# Shaping a nanobody against ribonuclease VapC

The target was ribonuclease VapC from Sphingomonas: MILLDTHVVIWAVIADPHLGEQARAAIRQDRDRRISAMVAWEVAMLARKRRLAFSIPVETWLDRAMIALEARDVPVSREIAQEAGGLPDDVHGDPGDRIMVATARQTGAMLITADRKILAYAAAGHLNAIDARA

The starting binder was a 120-residue nanobody: QVQLQESGGGLVQPGGSLRLSCTASESINKLNFIGWYRQISGKERELVARIYIIIGSTDYSDSVKGRFTITRDNTKNTVYLQMNSLKRGDTAVYYCNAKRPLAPDDDEIWGQGTQVTVSS

The two are predicted to dock like this:
Amino acid sequence: MILLDTHVVIWAVIADPHLGEQARAAIRQDRDRRISAMVAWEVAMLARKRRLAFSIPVETWLDRAMIALEARDVPVSREIAQEAGGLPDDVHGDPGDRIMVATARQTGAMLITADRKILAYAAAGHLNAIDARA
Amino acid sequence: QVQLQESGGGLVQPGGSLRLSCTASESINKLNFIGWYRQISGKERELVARIYIIIGSTDYSDSVKGRFTITRDNTKNTVYLQMNSLKRGDTAVYYCNAKRPLAPDDDEIWGQGTQVTVSS
């Protein structure tokens, strides 16, 4: 089970070379691909801030991304939200980062991310993660 | 494995028009992008036009902007290149090109090419 961070979804969709070949290979080999509902929020915010140029509605973009990546949604449950608020040690993340970490912990998924703070938290043994740039 | 088949190449006079077609063996909705490159004799392949399927945008090289238009027909898994106001410098082999999400760096998909000749 692989959980894709927001930038990983964006980079995969636009064929951005920041998504490294080792990360792409890891995702190809695992057919159980998951995307948090938090990704939808982050993509909508990037579009509103004009950090991601869209020529189609955000909803259409998200639907097409799910189809293209053959991925399934993971909702932000109460259990995920509660764990995100109470994560051990100081992960130094915004609510979105904390929800992503809690989702990976609750599902047992391998998180694919370029976030250095999340990668350090994983190296400390708090979740499984792969560097998206590798 | 996605296969691409081009058609519509040929001989045309300067100022004339052609429409190229590229049909994919699978749904184009599963692609990052699909579009056209060309190879002018003695030069490297260069981008002509591309549709980014998921973001819904198009990209054109500066040399064809305003003259060429890329469109798609999802029901036929086909993209078209409408080429208007053709010039002798547009003479090339035109290749359909695509990429799947997460594909290895060396695994872009190419058609066999179709010759376009602009000559009086």

The site was largely helical. Its nonpolar residues included Ala12, Val13, Ile14, Leu19, Ile27, Phe54, Trp61 and Leu69, and its charged ones included Glu21, Arg24, Arg28, Arg64 and Glu70.

Every structure and binding effect described here was a computational prediction, not a measurement. Residues are numbered sequentially along each chain rather than by an antibody scheme.

## CDR3 and the edge of CDR2

The first round made the change Leu102Phe in the binder's CDR3 loop. The starting design could not be placed reliably on the target, so the leucine had no assignable contacts. The variant was predicted to outperform it and became the best design so far. Phe102 nestled against target Ala12, Leu19, Arg24, Ile27 and Leu69, with a backbone hydrogen bond to Arg28. The broad ring probably filled this mostly nonpolar patch better than leucine could.

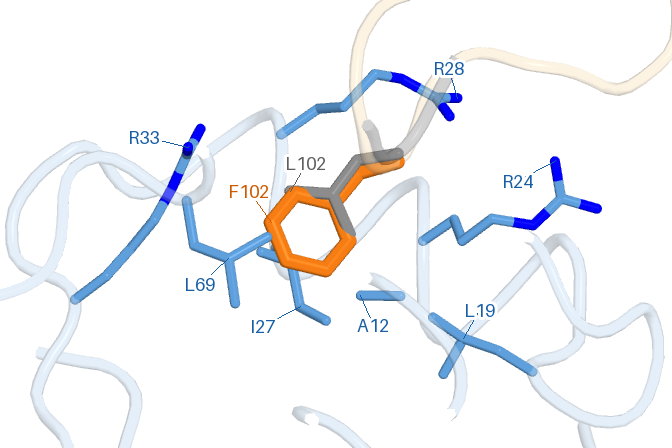
Leu102Phe, with the old side chain in gray, the new one in orange, and target residues including Leu19, Ile27 and Leu69 in blue. Only one of the repeated predictions is pictured each time, with dashes for its possible hydrogen bonds; the text counts only contacts that most of the models share.

Round 2 tried Ile53Val in CDR2, where the isoleucine only grazed target Arg64. This left the predicted hold about as it was, and Ile53 stayed. Valine grazed the same arginine, suggesting that the missing methyl group had contributed little.

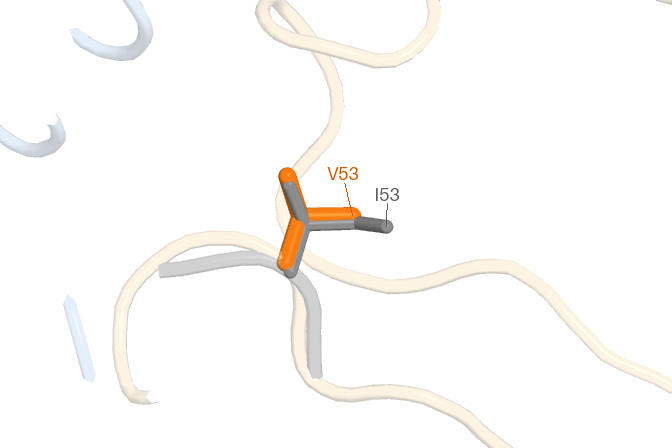
Ile53Val, with no target residue near enough to be drawn.

Round 3 introduced Ala103Asp at a residue that made a backbone hydrogen bond to target Arg24. The modelled complex seemed far more loosely bound, and the change was dropped. No dependable pose remained to explain why, though a larger, charged side chain may have been hard to accommodate where the loop lay so close to the target.

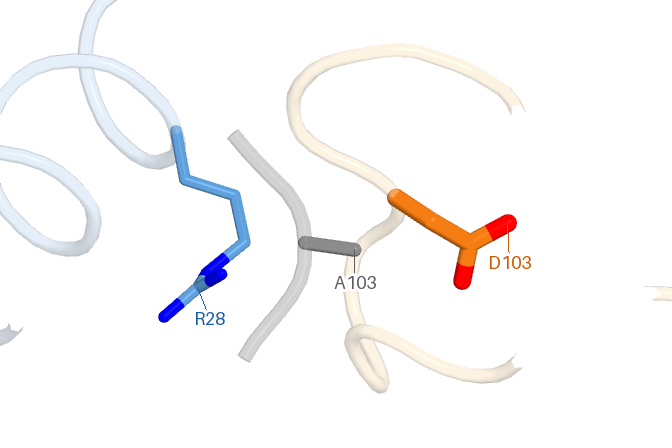
Ala103Asp, shown with target Arg28.

## The CDR2 and CDR3 contact patches

Round 4 combined Ile54Val and Ile55Tyr. Binder Ile54 had rested on target Val13, Arg64, Ala65 and Ala68, with a backbone hydrogen bond to Arg64, while Ile55 made a backbone hydrogen bond to target Ser55. In the prediction, the binder bearing both changes far outperformed the best design so far and replaced it.

Val54 kept its hydrogen bond and exchanged target Ala68 for Trp61, while Tyr55 lay against target Val13, Ile14, Phe54 and Trp61. Binder Asn32 and Lys99 both gained contact with target Ala15, and Pro101 left target Ala68. Seating a ring among aromatic and aliphatic neighbors was a plausible source of the gain, but neither change was tested alone.

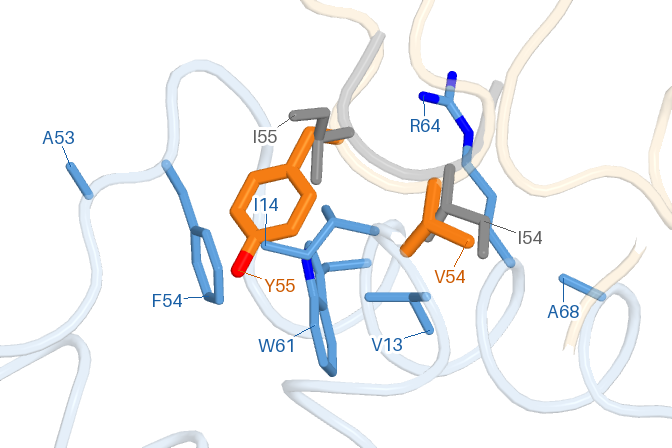
Ile54Val and Ile55Tyr among target residues including Val13, Ile14, Phe54, Trp61 and Arg64.

Round 5 tested Pro101Val, replacing a proline that leaned on target Leu69. Predicted engagement was greatly reduced, so proline was retained. Valine touched target Ala68 instead. Proline restricts the backbone, and it may have held the loop in a shape that presented the adjacent Phe102.

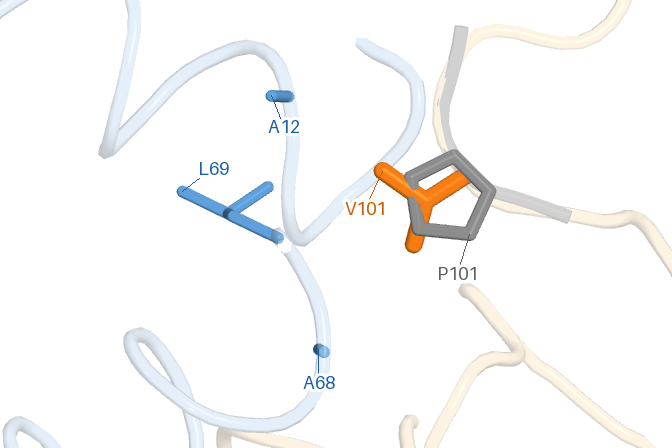
Pro101Val beside target Ala12, Ala68 and Leu69.

Round 6 paired Ile53Gln with Pro104Glu. The isoleucine had brushed target Arg64, and the proline had rested against target Arg28. Predicted affinity fell, and neither change was kept. Gln53 remained peripheral, while Glu104 formed a salt bridge with target Arg28 but sat near the like charge of Glu21. That repulsion or the loss of proline's rigidity may have outweighed the bridge, although a cost from Gln53 could not be excluded.

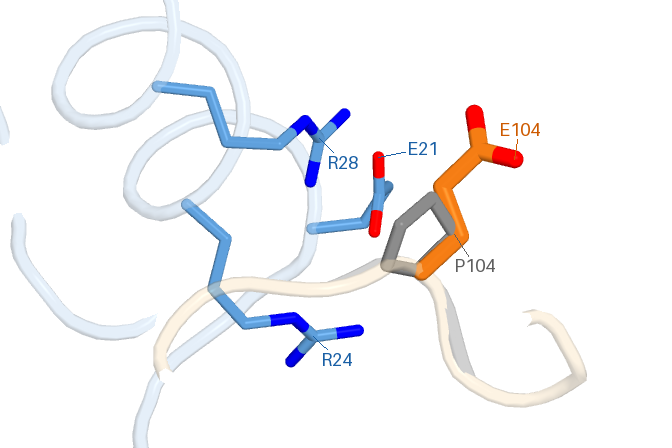
Pro104Glu with target Glu21, Arg24 and Arg28.

Round 7 made Asn32Asp in CDR1 together with Tyr55Leu. Asn32 had hydrogen-bonded to the backbone of target Ala12 and Val13 and touched Val13 and Ala15; Tyr55 had contacted target Val13, Ile14, Phe54 and Trp61. The best design so far was predicted to remain much the better binder.

Asp32 scarcely reached the target, and Leu55 retained only target Phe54. Binder Lys99 lost target Ala15, while Pro101 regained target Ala68. Aspartate lacks asparagine's hydrogen-bond donor and leucine covers less surface than tyrosine, so both could have contributed.

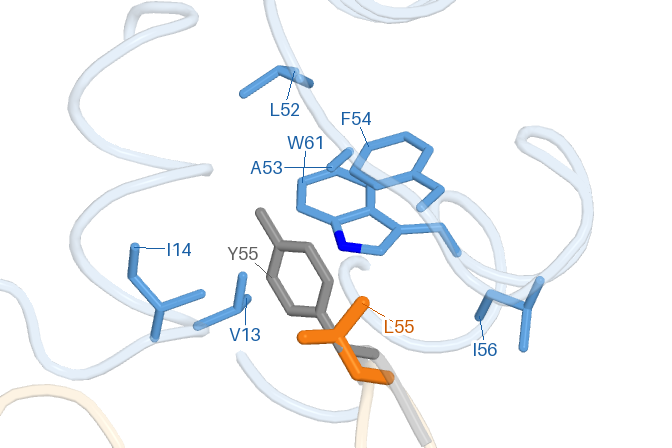
Tyr55Leu with target residues including Val13, Ile14, Phe54 and Trp61.

Round 8 coupled Tyr55Leu with Pro104Ser, replacing the same tyrosine and the proline that lay on target Arg28. This binder underperformed the best design so far in the prediction and was set aside. Leu55 again kept only target Phe54, with the same shifts at binder Lys99 and Pro101, and Ser104 merely skimmed target Glu21, Arg24 and Arg28. The repeated loss of packing cast suspicion on leucine, while the steeper fall in round 7 suggested that Asp32 cost more than Ser104.

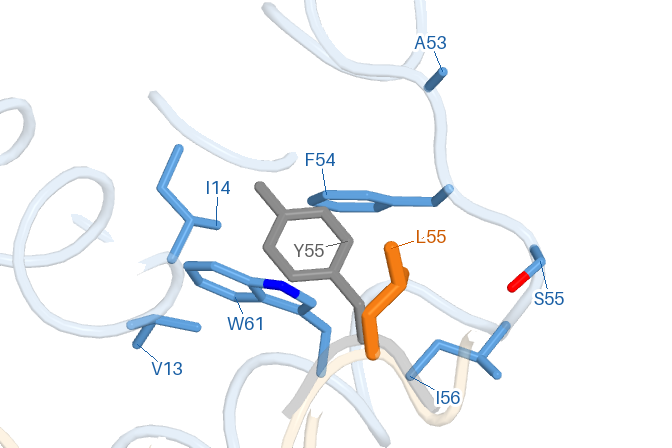
Tyr55Leu with target residues including Val13, Phe54, Ser55 and Trp61.

## CDR3 and CDR1 along target residues 12 to 33

Round 9 tried Phe102Gln. The ring then contacted target Ala12, Leu19, Arg24, Ile27, Arg33 and Leu69, and the residue made a backbone hydrogen bond to Arg28. Computed engagement dropped sharply, and Phe102 stayed. The variant had no trustworthy placement, consistent with a polar amide being a poor substitute for a ring on this hydrophobic patch.

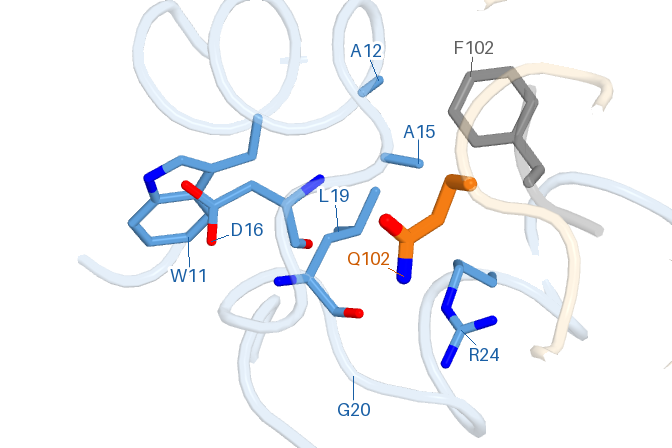
Phe102Gln laid onto the earlier design's pose, with target residues including Trp11, Ala12, Leu19 and Arg24.

Round 10 put Leu31Glu into CDR1, where leucine made only glancing contact with target Ala68. Predicted affinity fell steeply, and the change was rejected. Glutamate made the same glancing contact, and binder Lys99 lost target Ala15. These small differences did not explain so large an effect.

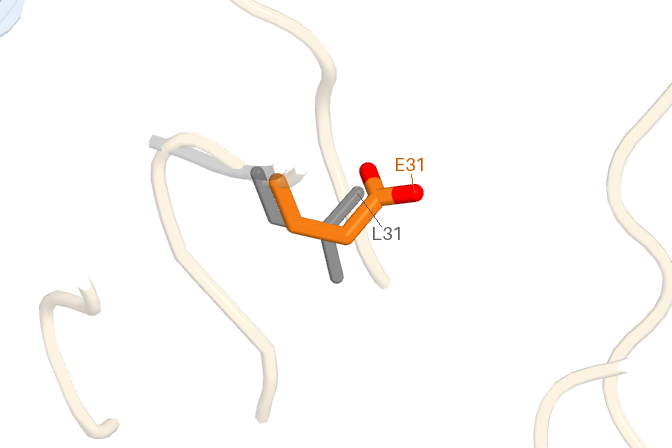
Leu31Glu, with no target residue close enough to be shown.

Round 11 examined Asp105Glu at a residue that formed a salt bridge with target Arg24. The variant was expected roughly to match the best design so far, which kept its place. Glutamate preserved the bridge, although binder Phe102 lost contact with that arginine. Charge appeared to matter more here than side-chain length.

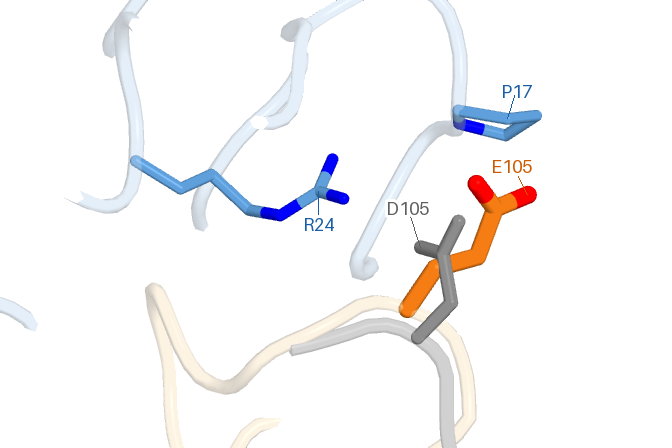
Asp105Glu beside target Pro17 and Arg24.

Round 12 made Asn32Ala, removing the amide that bonded to the backbone of target Ala12 and Val13 from a residue that also touched Val13 and Ala15. This left the predicted hold tighter, and the change was carried forward.

Ala32 sat against target Ile14 and Ala15. Binder Pro101 gained target Ala12, Asp105 gained a backbone hydrogen bond to target Glu21, and Phe102 lost target Arg24. A small nonpolar group may have let the loops settle more favorably, and the old hydrogen bonds may not have repaid the cost of stripping water from the amide.

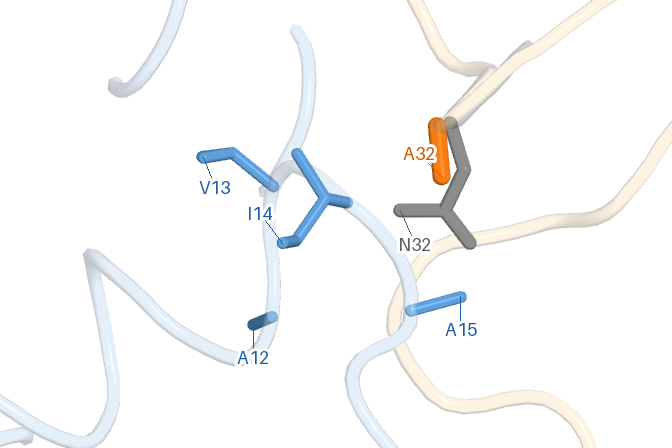
Asn32Ala with target Ala12, Val13, Ile14 and Ala15.

## The nonpolar side chains of CDR2 and CDR3

Round 13 combined Val54Ile and Tyr55Leu. Valine had touched target Val13, Trp61, Arg64 and Ala65, with a backbone hydrogen bond to Arg64, and tyrosine had covered target Val13, Ile14, Phe54 and Trp61. The computed complex seemed much more loosely bound, and both changes were discarded.

Ile54 added target Ala68 but lost the hydrogen bond. Leu55 lost target Val13 and gained a backbone hydrogen bond to Ser55. A compact residue followed by a ring apparently fitted better than two bulky aliphatic residues.

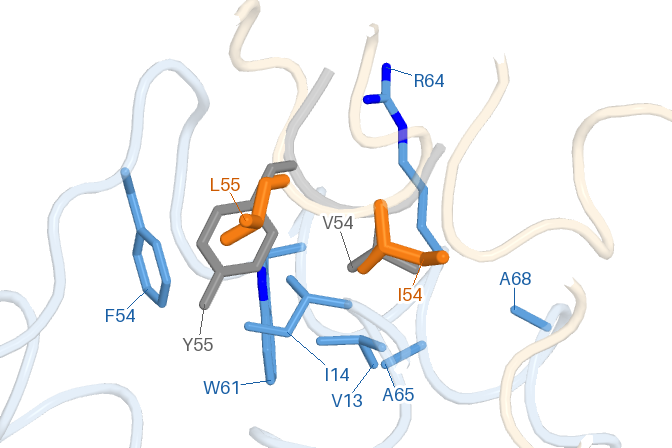
Val54Ile and Tyr55Leu with target residues including Val13, Phe54, Trp61, Arg64 and Ala68.

Round 14 joined Val54Ile to Phe102Leu. Val54 had the contacts just described, while Phe102 lay against target Ala12, Leu19, Ile27, Arg33 and Leu69. The resulting binder was predicted to fall far short of the best design so far and was not kept.

Leu102 retained only target Ile27, Leu69 and the backbone bond to Arg28. Ile54 again lost its bond to target Arg64, though binder Ile53 gained one. The shrunken contact at 102 agreed with round 1, but Ile54 may have shared the blame.

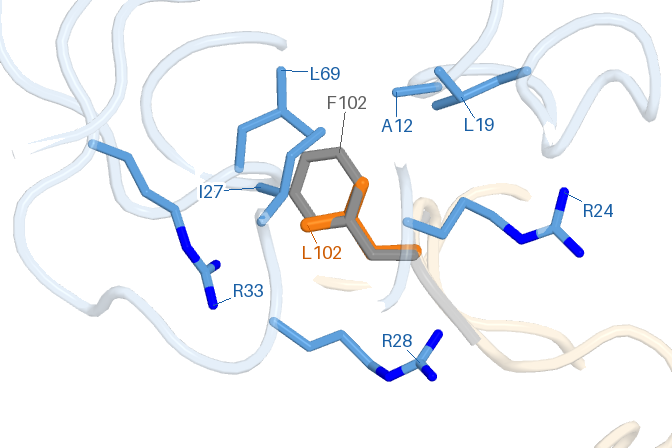
Phe102Leu with target residues including Ala12, Leu19, Ile27, Arg33 and Leu69.

Round 15 introduced Pro101Leu and Phe102His, replacing the proline on target Ala12 and Leu69 and the ring that shared those partners. Modelled engagement was much reduced, and the pair was dropped. No reliable pose emerged. A more flexible loop, a more polar ring, or both could have been responsible.

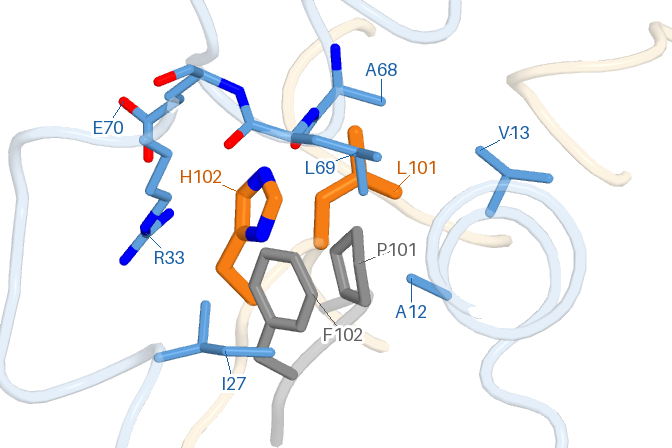
Pro101Leu and Phe102His laid onto the earlier design's pose, with target residues including Ala12, Ile27, Arg33 and Leu69.

## Around target Arg24 and Ile14

Round 16 tested Asp105Tyr. The aspartate had a salt bridge to target Arg24 and a backbone hydrogen bond to Glu21, whose like charge lay nearby. Predicted affinity fell greatly, so Asp105 remained. The binder adopted a different pose, with Tyr105 against target Ala15 and Arg24, suggesting that the charge pair had helped set its orientation.

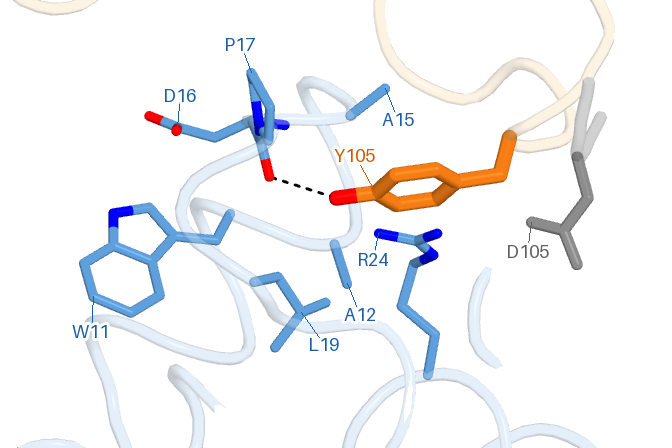
Asp105Tyr with the old binder laid onto the new pose, near target residues including Ala15, Pro17 and Arg24.

Round 17 tried Tyr52Phe at a CDR2 residue resting on target Ile14. The variant was predicted to bind about as well as the best design so far, and Tyr52 was retained. Phenylalanine made the same contact, so the hydroxyl seemed dispensable.

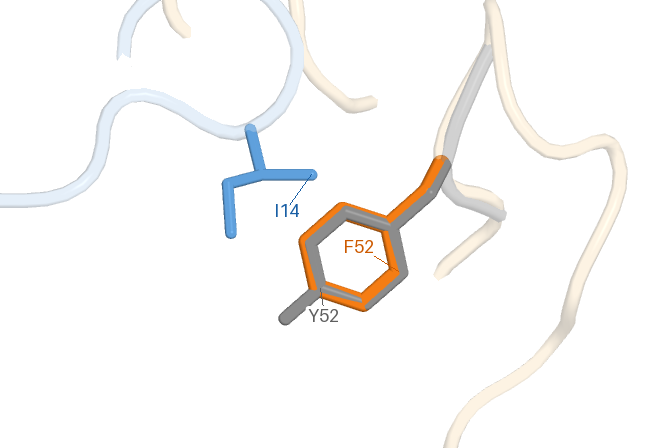
Tyr52Phe beside target Ile14.

Round 18 paired Pro101Leu with Asp105Arg. The proline had contacted target Ala12 and Leu69, and the aspartate had bonded to target Glu21 and Arg24. The binder bearing both performed far worse in the prediction and was rejected. It could not be placed with confidence. Arginine would be expected to repel target Arg24, but its effect could not be separated from the loss of proline.

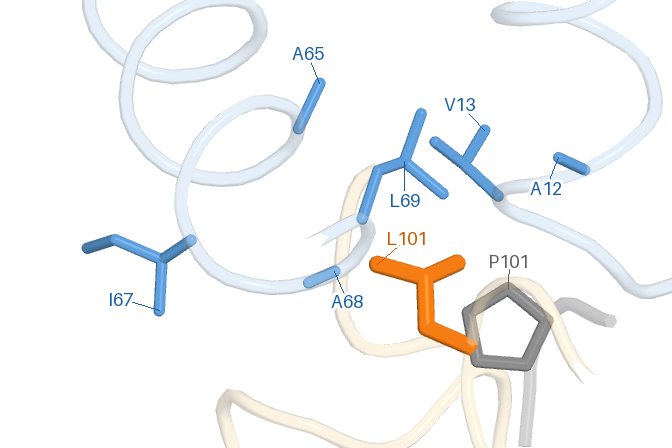
Pro101Leu laid onto the earlier design's pose, with target residues including Ala12, Val13, Ala68 and Leu69.

## The whole interface

The best design overall came from round 12 and carried Asn32Ala, Ile54Val, Ile55Tyr and Leu102Phe. It had a confidently modelled interface and was predicted to bind far better than the starting nanobody.

Its sequence was: QVQLQESGGGLVQPGGSLRLSCTASESINKLAFIGWYRQISGKERELVARIYIVYGSTDYSDSVKGRFTITRDNTKNTVYLQMNSLKRGDTAVYYCNAKRPFAPDDDEIWGQGTQVTVSS

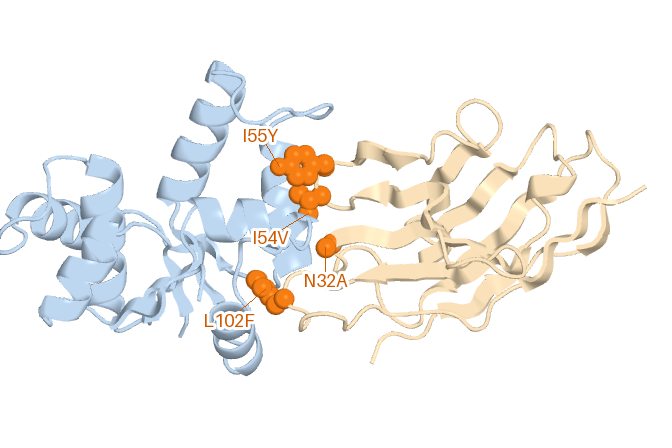
The final complex, with the target in pale blue, the binder in pale orange, and side chains that differ from the start as orange spheres.

The predictions favored a binder with two aromatic anchors: Phe102 on target Ala12, Leu19, Ile27 and Leu69, and Tyr55, accompanied by the compact Val54, on target Val13, Ile14, Phe54 and Trp61. Around these they favored alanine at binder positions 32 and 103, proline at 101 and, less certainly, at 104, and an acidic residue at 105 facing target Arg24. Binder Lys30 formed a salt bridge with target Glu70, but its importance went untested. Conservative changes at binder positions 52 and 53 were tolerated.

The predictions disfavored smaller or more polar replacements for Phe102, designs with leucine at 55, acidic side chains at 31 or 103, and the loss of either Pro101 or the negative charge at 105.